# Editing a minibinder against a Bacillus protein

The target was the Defence against restriction A C-terminal domain-containing protein from Bacillus, possibly a single domain of it.

Target sequence: MSTLYWYAYRLRGFSPSCQPKGFIDRNDDYGRFGSIAYNRPLTEQELSDYELDEIIEGKPMGIQLNCLLNKGDKSISEDERDKFLSDFGDLLGTYGFEVNEDFTCELVELED

Starting binder sequence: SRPQLRLTFLARPKPDTKNKELIEAFRNAENDPESRRKILEILLSILPELLPGWKIKASIRAGNSEPVSATEIN

Predicted structure:
Amino acid sequence: MSTLYWYAYRLRGFSPSCQPKGFIDRNDDYGRFGSIAYNRPLTEQELSDYELDEIIEGKPMGIQLNCLLNKGDKSISEDERDKFLSDFGDLLGTYGFEVNEDFTCELVELED
Amino acid sequence: SRPQLRLTFLARPKPDTKNKELIEAFRNAENDPESRRKILEILLSILPELLPGWKIKASIRAGNSEPVSATEIN
Repeated sequence: MSTLYWYAYRLRGFSPSCQPKGFIDRNDDYGRFGSIAYNRPLTEQELSDYELDEIIEGKPMGIQLNCLLNKGDKSISEDERDKFLSDFGDLLGTYGFEVNEDFTCELVELED
Repeated sequence: SRPQLRLTFLARPKPDTKNKELIEAFRNAENDPESRRKILEILLSILPELLPGWKIKASIRAGNSEPVSATEIN
């Protein structure tokens, strides 16, 4: 079992000379521009050179929610969905969560 | 078939939160299904305020861990 050290990209892209090297895992959904992991702590110089921020608390966590409408077959409008997402994000913040900005929310149909 | 709203996101504790139970649950989440369940229960306590009358099925996963699932509010 190895300890992973996670770092978030500060920027969307890099020149080839600045690209982080040697990472052993990746999570493109954590942090604004994704994150990478090493099996050792990076130095301050490496953080500066690669333009990475240390992720000090918590590990990225994938959370998937499926909401089945139980008041008949009524759908939800795009405006109602957007308001729900905004309100949910606000309540999550009140409970101490930080979430990625890119909530994925879609209306799906399942056969069940 | 029935329409469902599928919501997916990543989460961590806010850097300045004082919620020590949340911090500890996140710290242990990869190795401890009960810690994953505690986090999930918090999420499932907020959703009925926003989606009254919806049934909710949810799962939570930390890193490469096995997902923990829970069902639902009437």

All structures and binding effects described here were predicted by computation, and none was measured experimentally.

## 1. Arg2→Lys and Lys57→Tyr

In the starting binder, Arg2 and Lys57 formed backbone hydrogen bonds with target Leu110 and Asn66, respectively. The predicted interaction was essentially unaffected by the edits, so the start remained the running best. Lys2 kept its bond, while Tyr57 paired with target Leu68. Backbone bonds can survive a change of side chain, which may explain the tolerance.

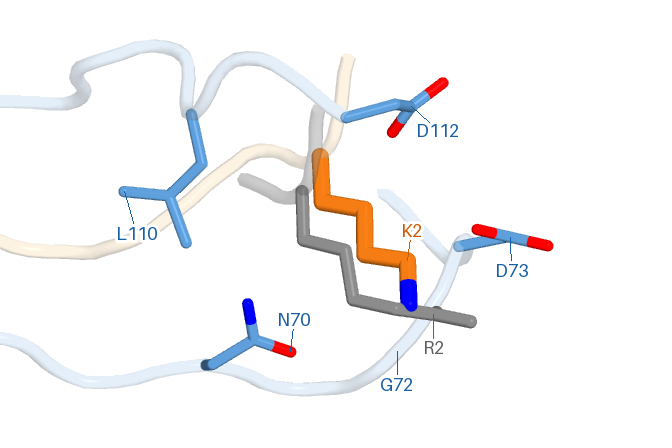
Arg2→Lys near target Asp73 and Leu110, with the old side chain gray, the new one orange and target residues blue. Each close-up shows one of several predicted models, with close polar atoms joined by dashes; only those that persist from model to model count as bonds in the text.

## 2. Thr8→Gln and Ala11→Arg

Thr8 and Ala11, in the binder's first strand, paired with the backbone of target Thr104 and Met61. The edits appeared detrimental to predicted binding and were discarded. Gln8 still bonded to Thr104, while Arg11 paired with target Ile63 and lay against Phe97. A charge among these nonpolar residues may have been costly, although neither edit was tested alone.

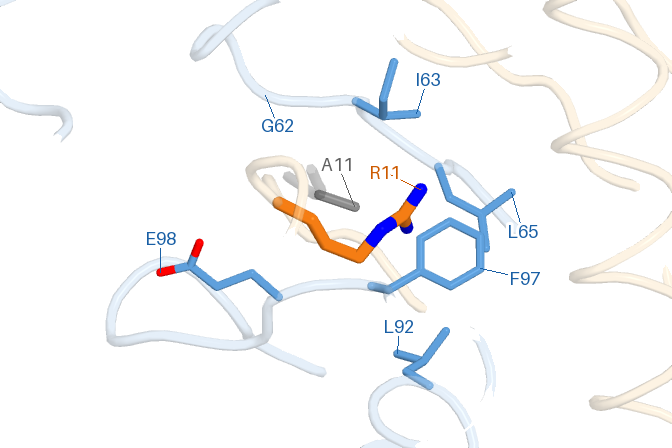
Ala11→Arg near target Ile63, Leu92 and Phe97.

## 3. Ala11→Gln, Leu50→Ile, Lys55→Ser and Ile56→Asn

Ala11 and Lys55 paired with target Met61 and Leu68, and Ile56 grazed target Asn66. Leu50, in the second helix, touched target Phe84, Asp87, Phe88 and Leu91. Predicted affinity stood about level with that of the running best, which was retained. Gln11 reached target Phe97, Ile50 lost Leu91, and Ser55 paired with target Asn70. Small gains and losses may have cancelled.

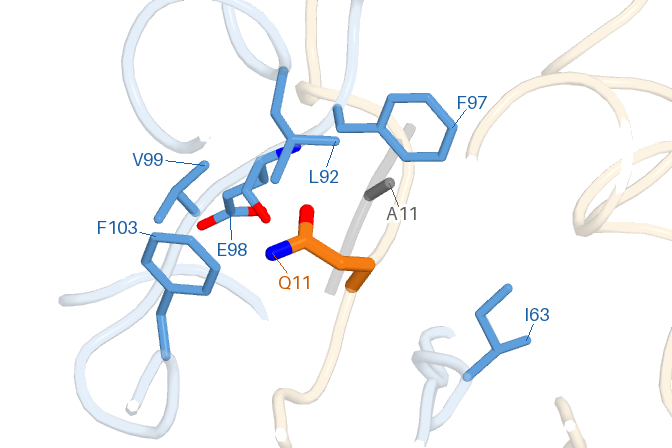
Ala11→Gln near target Ile63, Phe97 and Val99.

## 4. Leu10→Met, Ala11→Ser, Lys14→Gln and Ala29→Ile

Binder Leu10, Ala11 and, faintly, Ala29 contacted target Met61, while loop residue Lys14 lay against target Gly93, Gly96 and Glu98. With the edits introduced, computed affinity held steady, and none was kept. Ser11 and Gln14 added hydrogen bonds to the target backbone, and Ile29 rested on Met61. The added contacts brought no evident benefit.

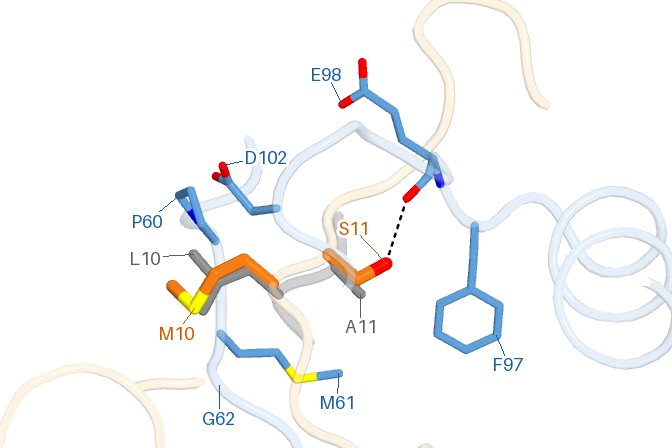
Leu10→Met and Ala11→Ser near target Pro60, Met61 and Glu98.

## 5. Arg2→Pro and Phe9→Met

Arg2 bonded to target Leu110, and first-strand Phe9 sat among target Ile63, Leu65, Phe88, Leu92, Val99 and Phe103. The modelled interaction benefited, and this variant became the running best. Pro2 touched target Gly72. Met9 occupied much the same hydrophobic pocket, but its backbone partner moved from Ile63 to Leu65. Flexible methionine may have fitted this alignment better than a rigid ring, though proline could also have contributed.

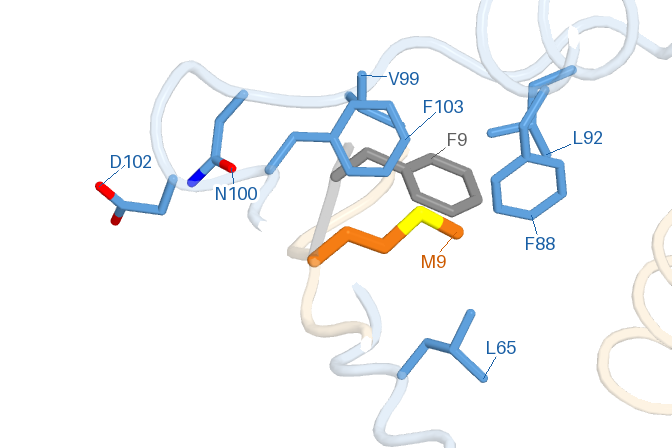
Phe9→Met among target Leu65, Phe88, Leu92 and Phe103.

## 6. Leu7→Phe, Thr8→Tyr, Leu47→Phe and Glu49→Gln

Leu7 and Leu47 both touched target Phe84 and Phe88, Thr8 paired with target Thr104, and Glu49 brushed target Leu91. The edits appeared inconsequential for predicted binding and were dropped. Phe7 additionally reached target Leu85, Tyr8 covered target Gln64 and Asn66, Phe47 met target Leu69, and Gln49 bonded to target Tyr95. The leucines may already have filled this region adequately.

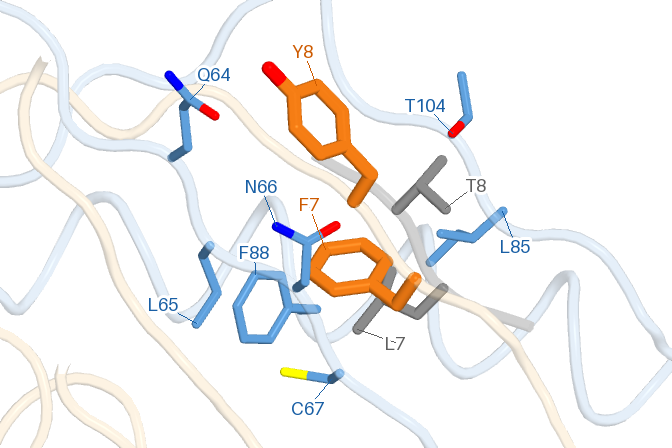
Leu7→Phe and Thr8→Tyr near target Gln64, Asn66, Leu85 and Phe88.

## 7. Leu5→Met, Glu49→Lys, Trp54→Tyr and Lys55→Glu

First-strand Leu5 nestled among target Leu69, Ile76, Arg81, Cys105 and Leu107, while Glu49 hardly reached the target. In the second strand, Trp54 covered target Leu69 to Lys71 and Ile76, and Lys55 paired with target Asn70. Predicted affinity stood above that of the running best, and all four edits were carried forward.

Met5 now also reached target Phe84, and Lys49 hydrogen-bonded to target Tyr95. Tyr54 and Glu55 kept their predecessors' partners. Either new contact could have helped, but their effects were not separated.

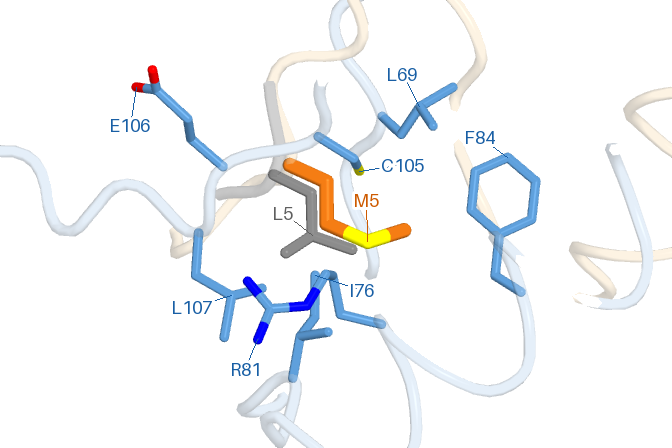
Leu5→Met among target Leu69, Ile76, Arg81 and Phe84.

## 8. Gln4→Tyr

Gln4, early in the first strand, paired with the backbone of target Val108. With tyrosine introduced, predicted affinity hardly moved, so glutamine stayed. Tyr4 preserved the bond and spread over target Leu68, Asn70, Val108 and Leu110. Covering this surface apparently added little to the strand pairing.

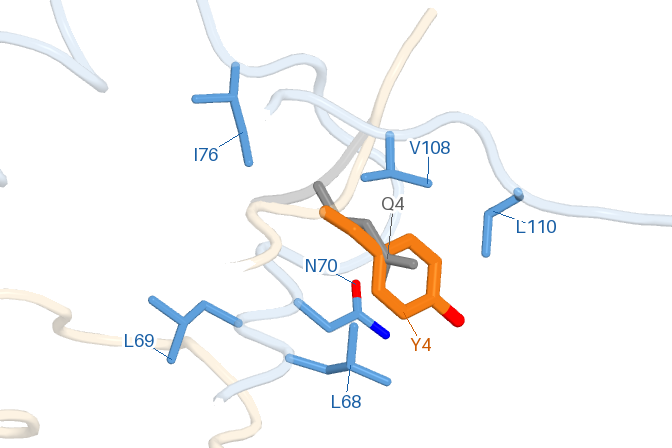
Gln4→Tyr near target Leu68, Asn70, Val108 and Leu110.

## 9. Leu10→Pro and Ile56→Val

Binder Leu10 and Ile56 rested on target Gly62 and Leu69, respectively. The predicted interaction suffered severely, and the variant was rejected. Val56 kept its contact, while Pro10 touched target Asp102. Proline lacks an amide hydrogen and restricts the backbone, so distortion of the first strand was the likelier cause.

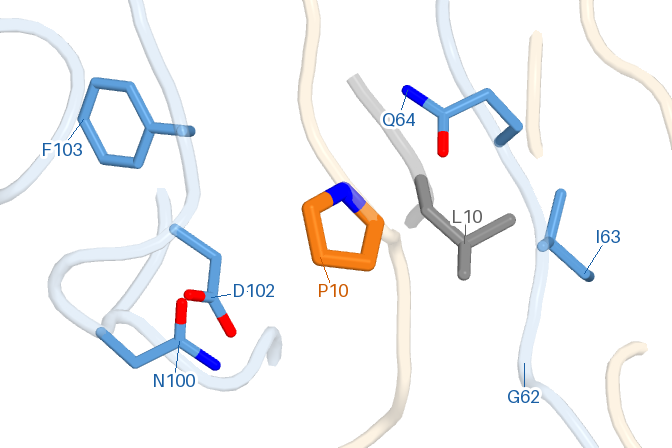
Leu10→Pro near target Gly62, Asn100 and Asp102.

## 10. Leu10→Tyr

Leu10, which touched only target Gly62, was next edited alone. Tyrosine appeared beneficial to predicted binding and entered the running best. Tyr10 lay against target Asp29 and Gln64, hydrogen-bonded to Gln64 and paired with the backbone of Asn100. A ring bearing a hydroxyl probably suited this polar patch better than leucine, and tyrosine is also well suited to strands.

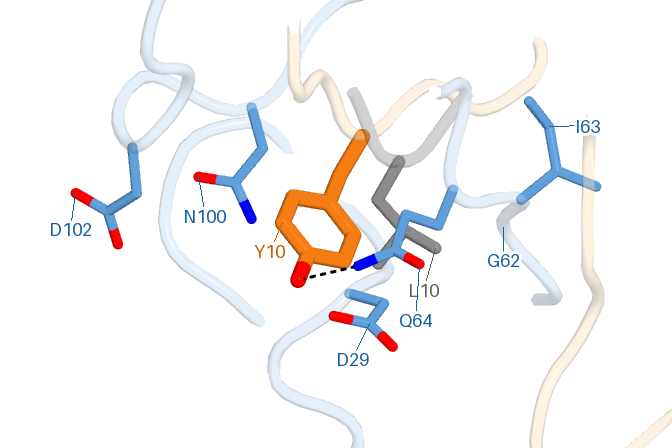
Leu10→Tyr near target Asp29, Gln64 and Asn100.

## 11. Arg6→Tyr and Leu7→Lys

Arg6 lay across target Leu68 and Val108, while Leu7, on the strand's opposite face, touched target Cys67, Phe84, Phe88 and Cys105. Computed affinity stood far below that of the running best, and both edits were discarded. Tyr6 bonded to target Asn66. Lys7 kept its backbone pairing but lost both phenylalanines. Placing a charge in this hydrophobic cluster probably did most of the harm.

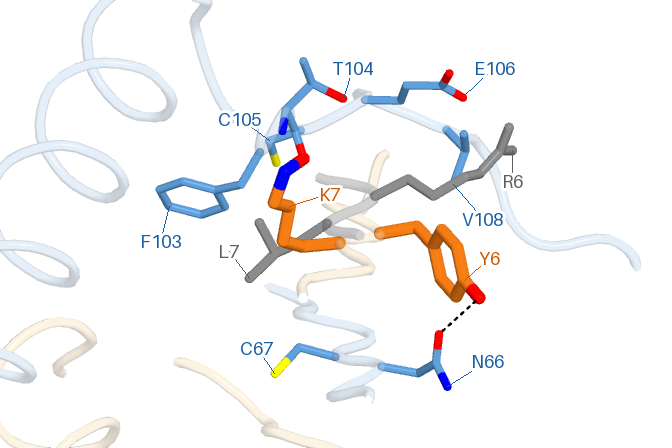
Arg6→Tyr and Leu7→Lys near target Asn66, Cys67 and Phe103.

## 12. Arg12→Lys and Leu50→Glu

Arg12 formed a salt bridge with target Glu98 and touched Tyr30 and Gly31, while Leu50 lay along the target helix bearing Asp87 and Phe88. With the edits introduced, predicted affinity fell, and neither was kept. Lys12 lost the salt bridge, and Glu50 lost Phe88 while bringing a negative charge near Asp87. Lost attraction and new repulsion may both have mattered.

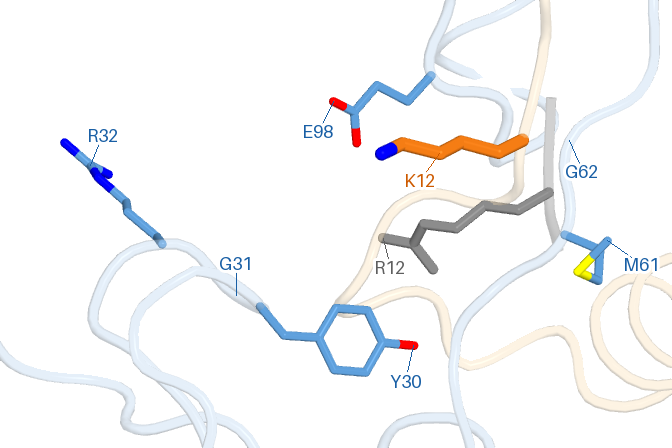
Arg12→Lys near target Tyr30, Gly31 and Glu98.

## 13. Gln4→Glu, Arg6→Val, Leu22→Ser and Arg27→Tyr

Gln4 and Arg6 paired with target Val108 and Glu106. In the first helix, Leu22 covered target Gly96 and Phe97, and Arg27 formed a salt bridge with target Glu57. The modelled interaction suffered greatly, so the running best was retained.

Glu4 and Val6 paired two residues further along the target, binder Met5 lost target Arg81 and Phe84, and the salt bridge vanished. The slipped strand, or the poorer cover that small, polar Ser22 offered Phe97, could explain the decline.

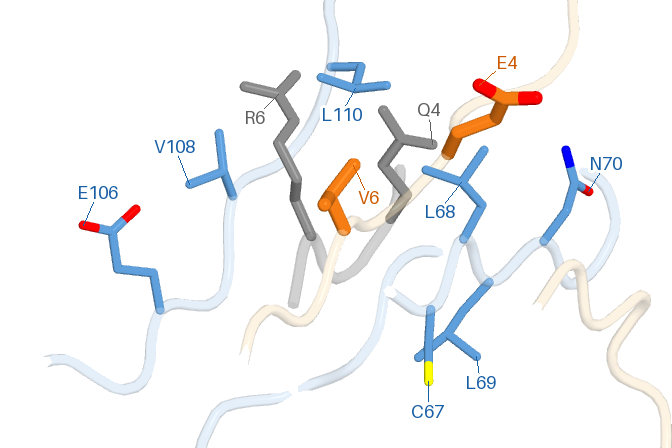
Gln4→Glu and Arg6→Val near target Leu68, Val108 and Leu110.

## 14. Arg27→Lys

This edit changed only Arg27, the binder's salt-bridge partner for target Glu57. It appeared inconsequential for predicted binding and was not adopted. Lys27 made no lasting contact with the target, suggesting that this bridge contributed little.

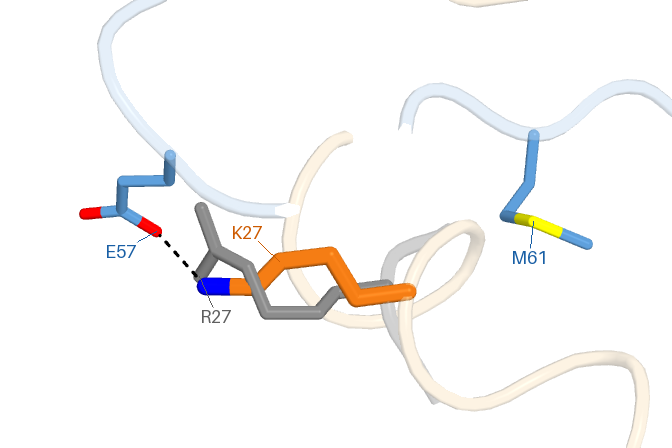
Arg27→Lys near target Glu57 and Met61.

## 15. Arg6→Leu, Lys18→Glu, Arg27→Lys and Ile60→Leu

Arg6 touched target Leu68 and Val108, Arg27 bridged to target Glu57, and second-strand Ile60 met target Ile63 and Leu65. Loop residue Lys18 had no stable partner. Predicted affinity stood above that of the running best, which this variant replaced.

Leu6 and Leu60 kept the same partners, while Glu18 and Lys27 made no persistent contact. Leucine plausibly matched the nonpolar surface beneath position 6 better than arginine, but the contacts did not settle which edit helped.

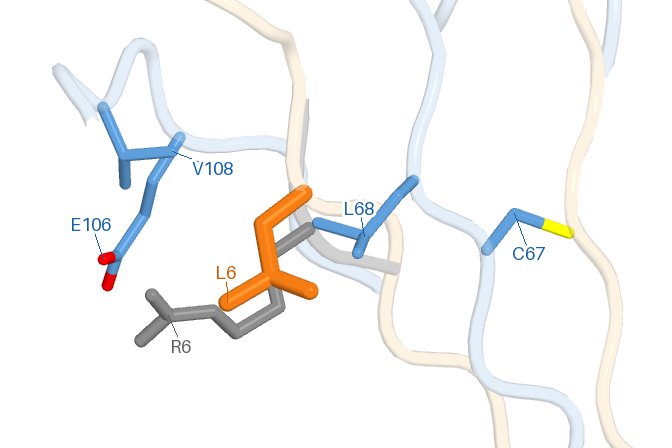
Arg6→Leu near target Leu68, Glu106 and Val108.

## 16. Leu43→Phe and Leu47→Ile

In the second helix, Leu43 touched target Leu65 and Phe97, and Leu47 touched target Phe84 and Phe88. With the edits introduced, computed affinity fell, so the leucines stayed. Phe43 additionally reached target Ile63, Phe88 and Leu92, and Ile47 kept its partners, but binder Met5 lost Phe84. The larger ring may have crowded the core, or β-branched isoleucine may have suited the helix less well.

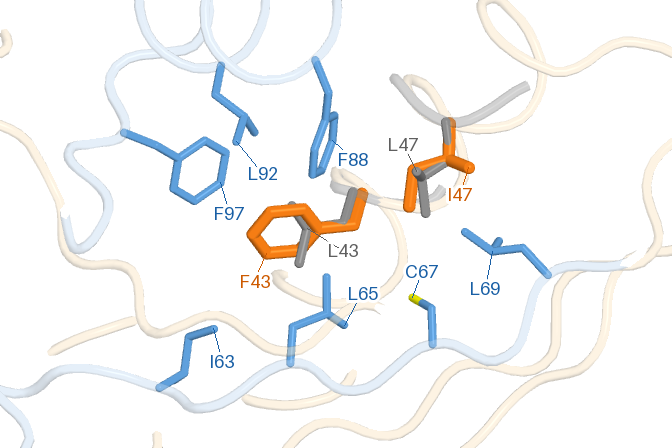
Leu43→Phe and Leu47→Ile near target Leu65, Phe88 and Phe97.

## 17. Arg12→Pro, Leu43→Val, Ile56→Gly and Arg61→Leu

Arg12 bridged to target Glu98, Leu43 met target Leu65 and Phe97, Ile56 touched target Leu69, and Arg61 paired with target Gln64. The predicted interaction suffered badly, and the variant was discarded. The binder shifted on the target, Pro12 lost the salt bridge, and Val43 and Gly56 scarcely made contact, although Leu61 stayed paired. Thinner packing and two poor strand formers, proline and glycine, probably compounded the loss.

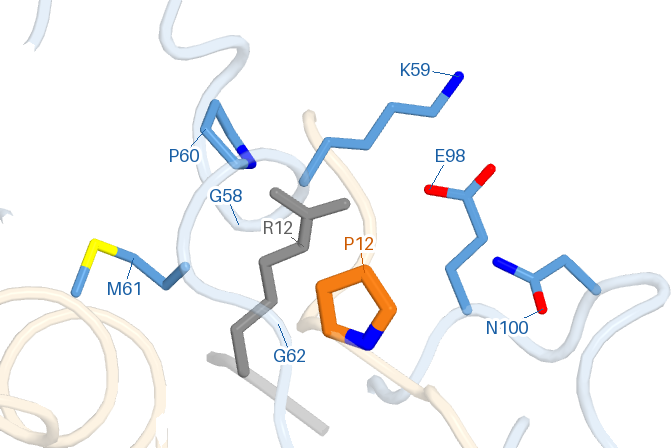
Arg12→Pro near target Met61, Glu98 and Asn100.

## 18. Phe26→Tyr and Lys57→Val

First-helix Phe26 sat against target Gly62, Ile63 and Phe97, and Lys57 paired with target Leu68. The edits appeared strongly detrimental to predicted binding and were rejected. Val57 kept its bond, but Tyr26 lost Gly62 and Phe97 and touched target Asp29. Its hydroxyl may have drawn the ring out of a nonpolar site, though an effect of valine was not excluded.

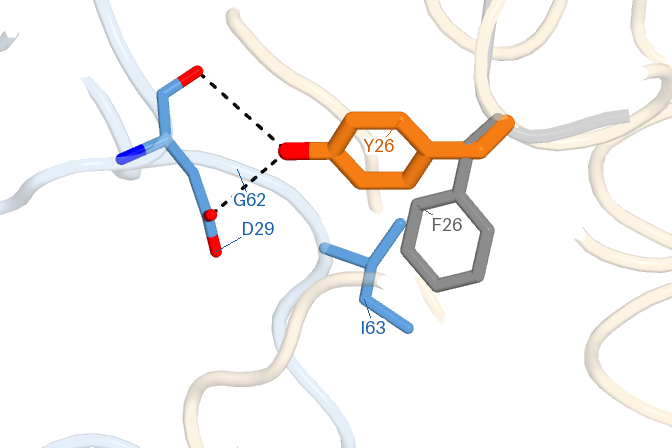
Phe26→Tyr near target Asp29, Gly62 and Ile63.

## What the predictions favored

Variant 15 was the overall best, with far better predicted binding than the start. It combined its own edits with those of variants 5, 7 and 10.

Final binder sequence: SPPQMLLTMYARPKPDTENKELIEAFKNAENDPESRRKILEILLSILPKLLPGYEIKASLRAGNSEPVSATEIN

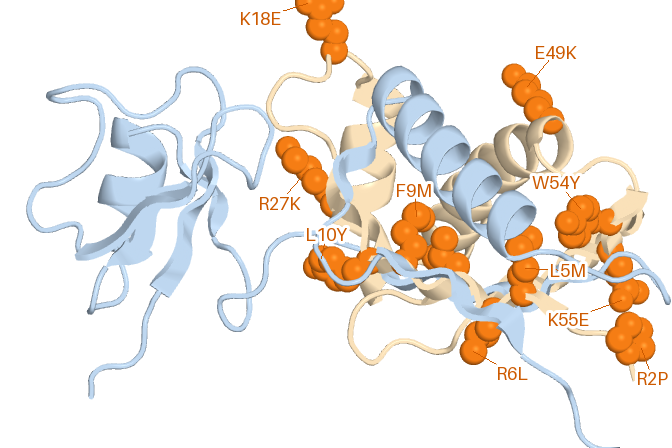
The final complex, with the target pale blue, the binder pale orange and side chains that differ from the start as orange spheres.

The predictions favored two binder strands paired with the target backbone and supported by hydrophobic side chains. Binder Met5, Leu7 and Met9, with helical Leu43, Leu47 and Leu50, surrounded target Leu65, Phe84 and Phe88. Methionine and leucine suited this core, where variants adding phenylalanine brought no gain. Binder Leu22 and Phe26 gave target Phe97 nonpolar cover, and Leu6 did likewise for target Leu68 and Val108.

At the polar margins, the favored binder carried Tyr10, the only improvement traced to a single edit, along with Arg12 facing target Glu98 and Lys49 facing target Tyr95. The predictions disfavored variants with charges at binder positions 7, 11 or 50, polar groups at 22 or 26, proline at 10 or 12, or much less packing at 43 and 56, although each of these warnings was inferred from edits made in combination.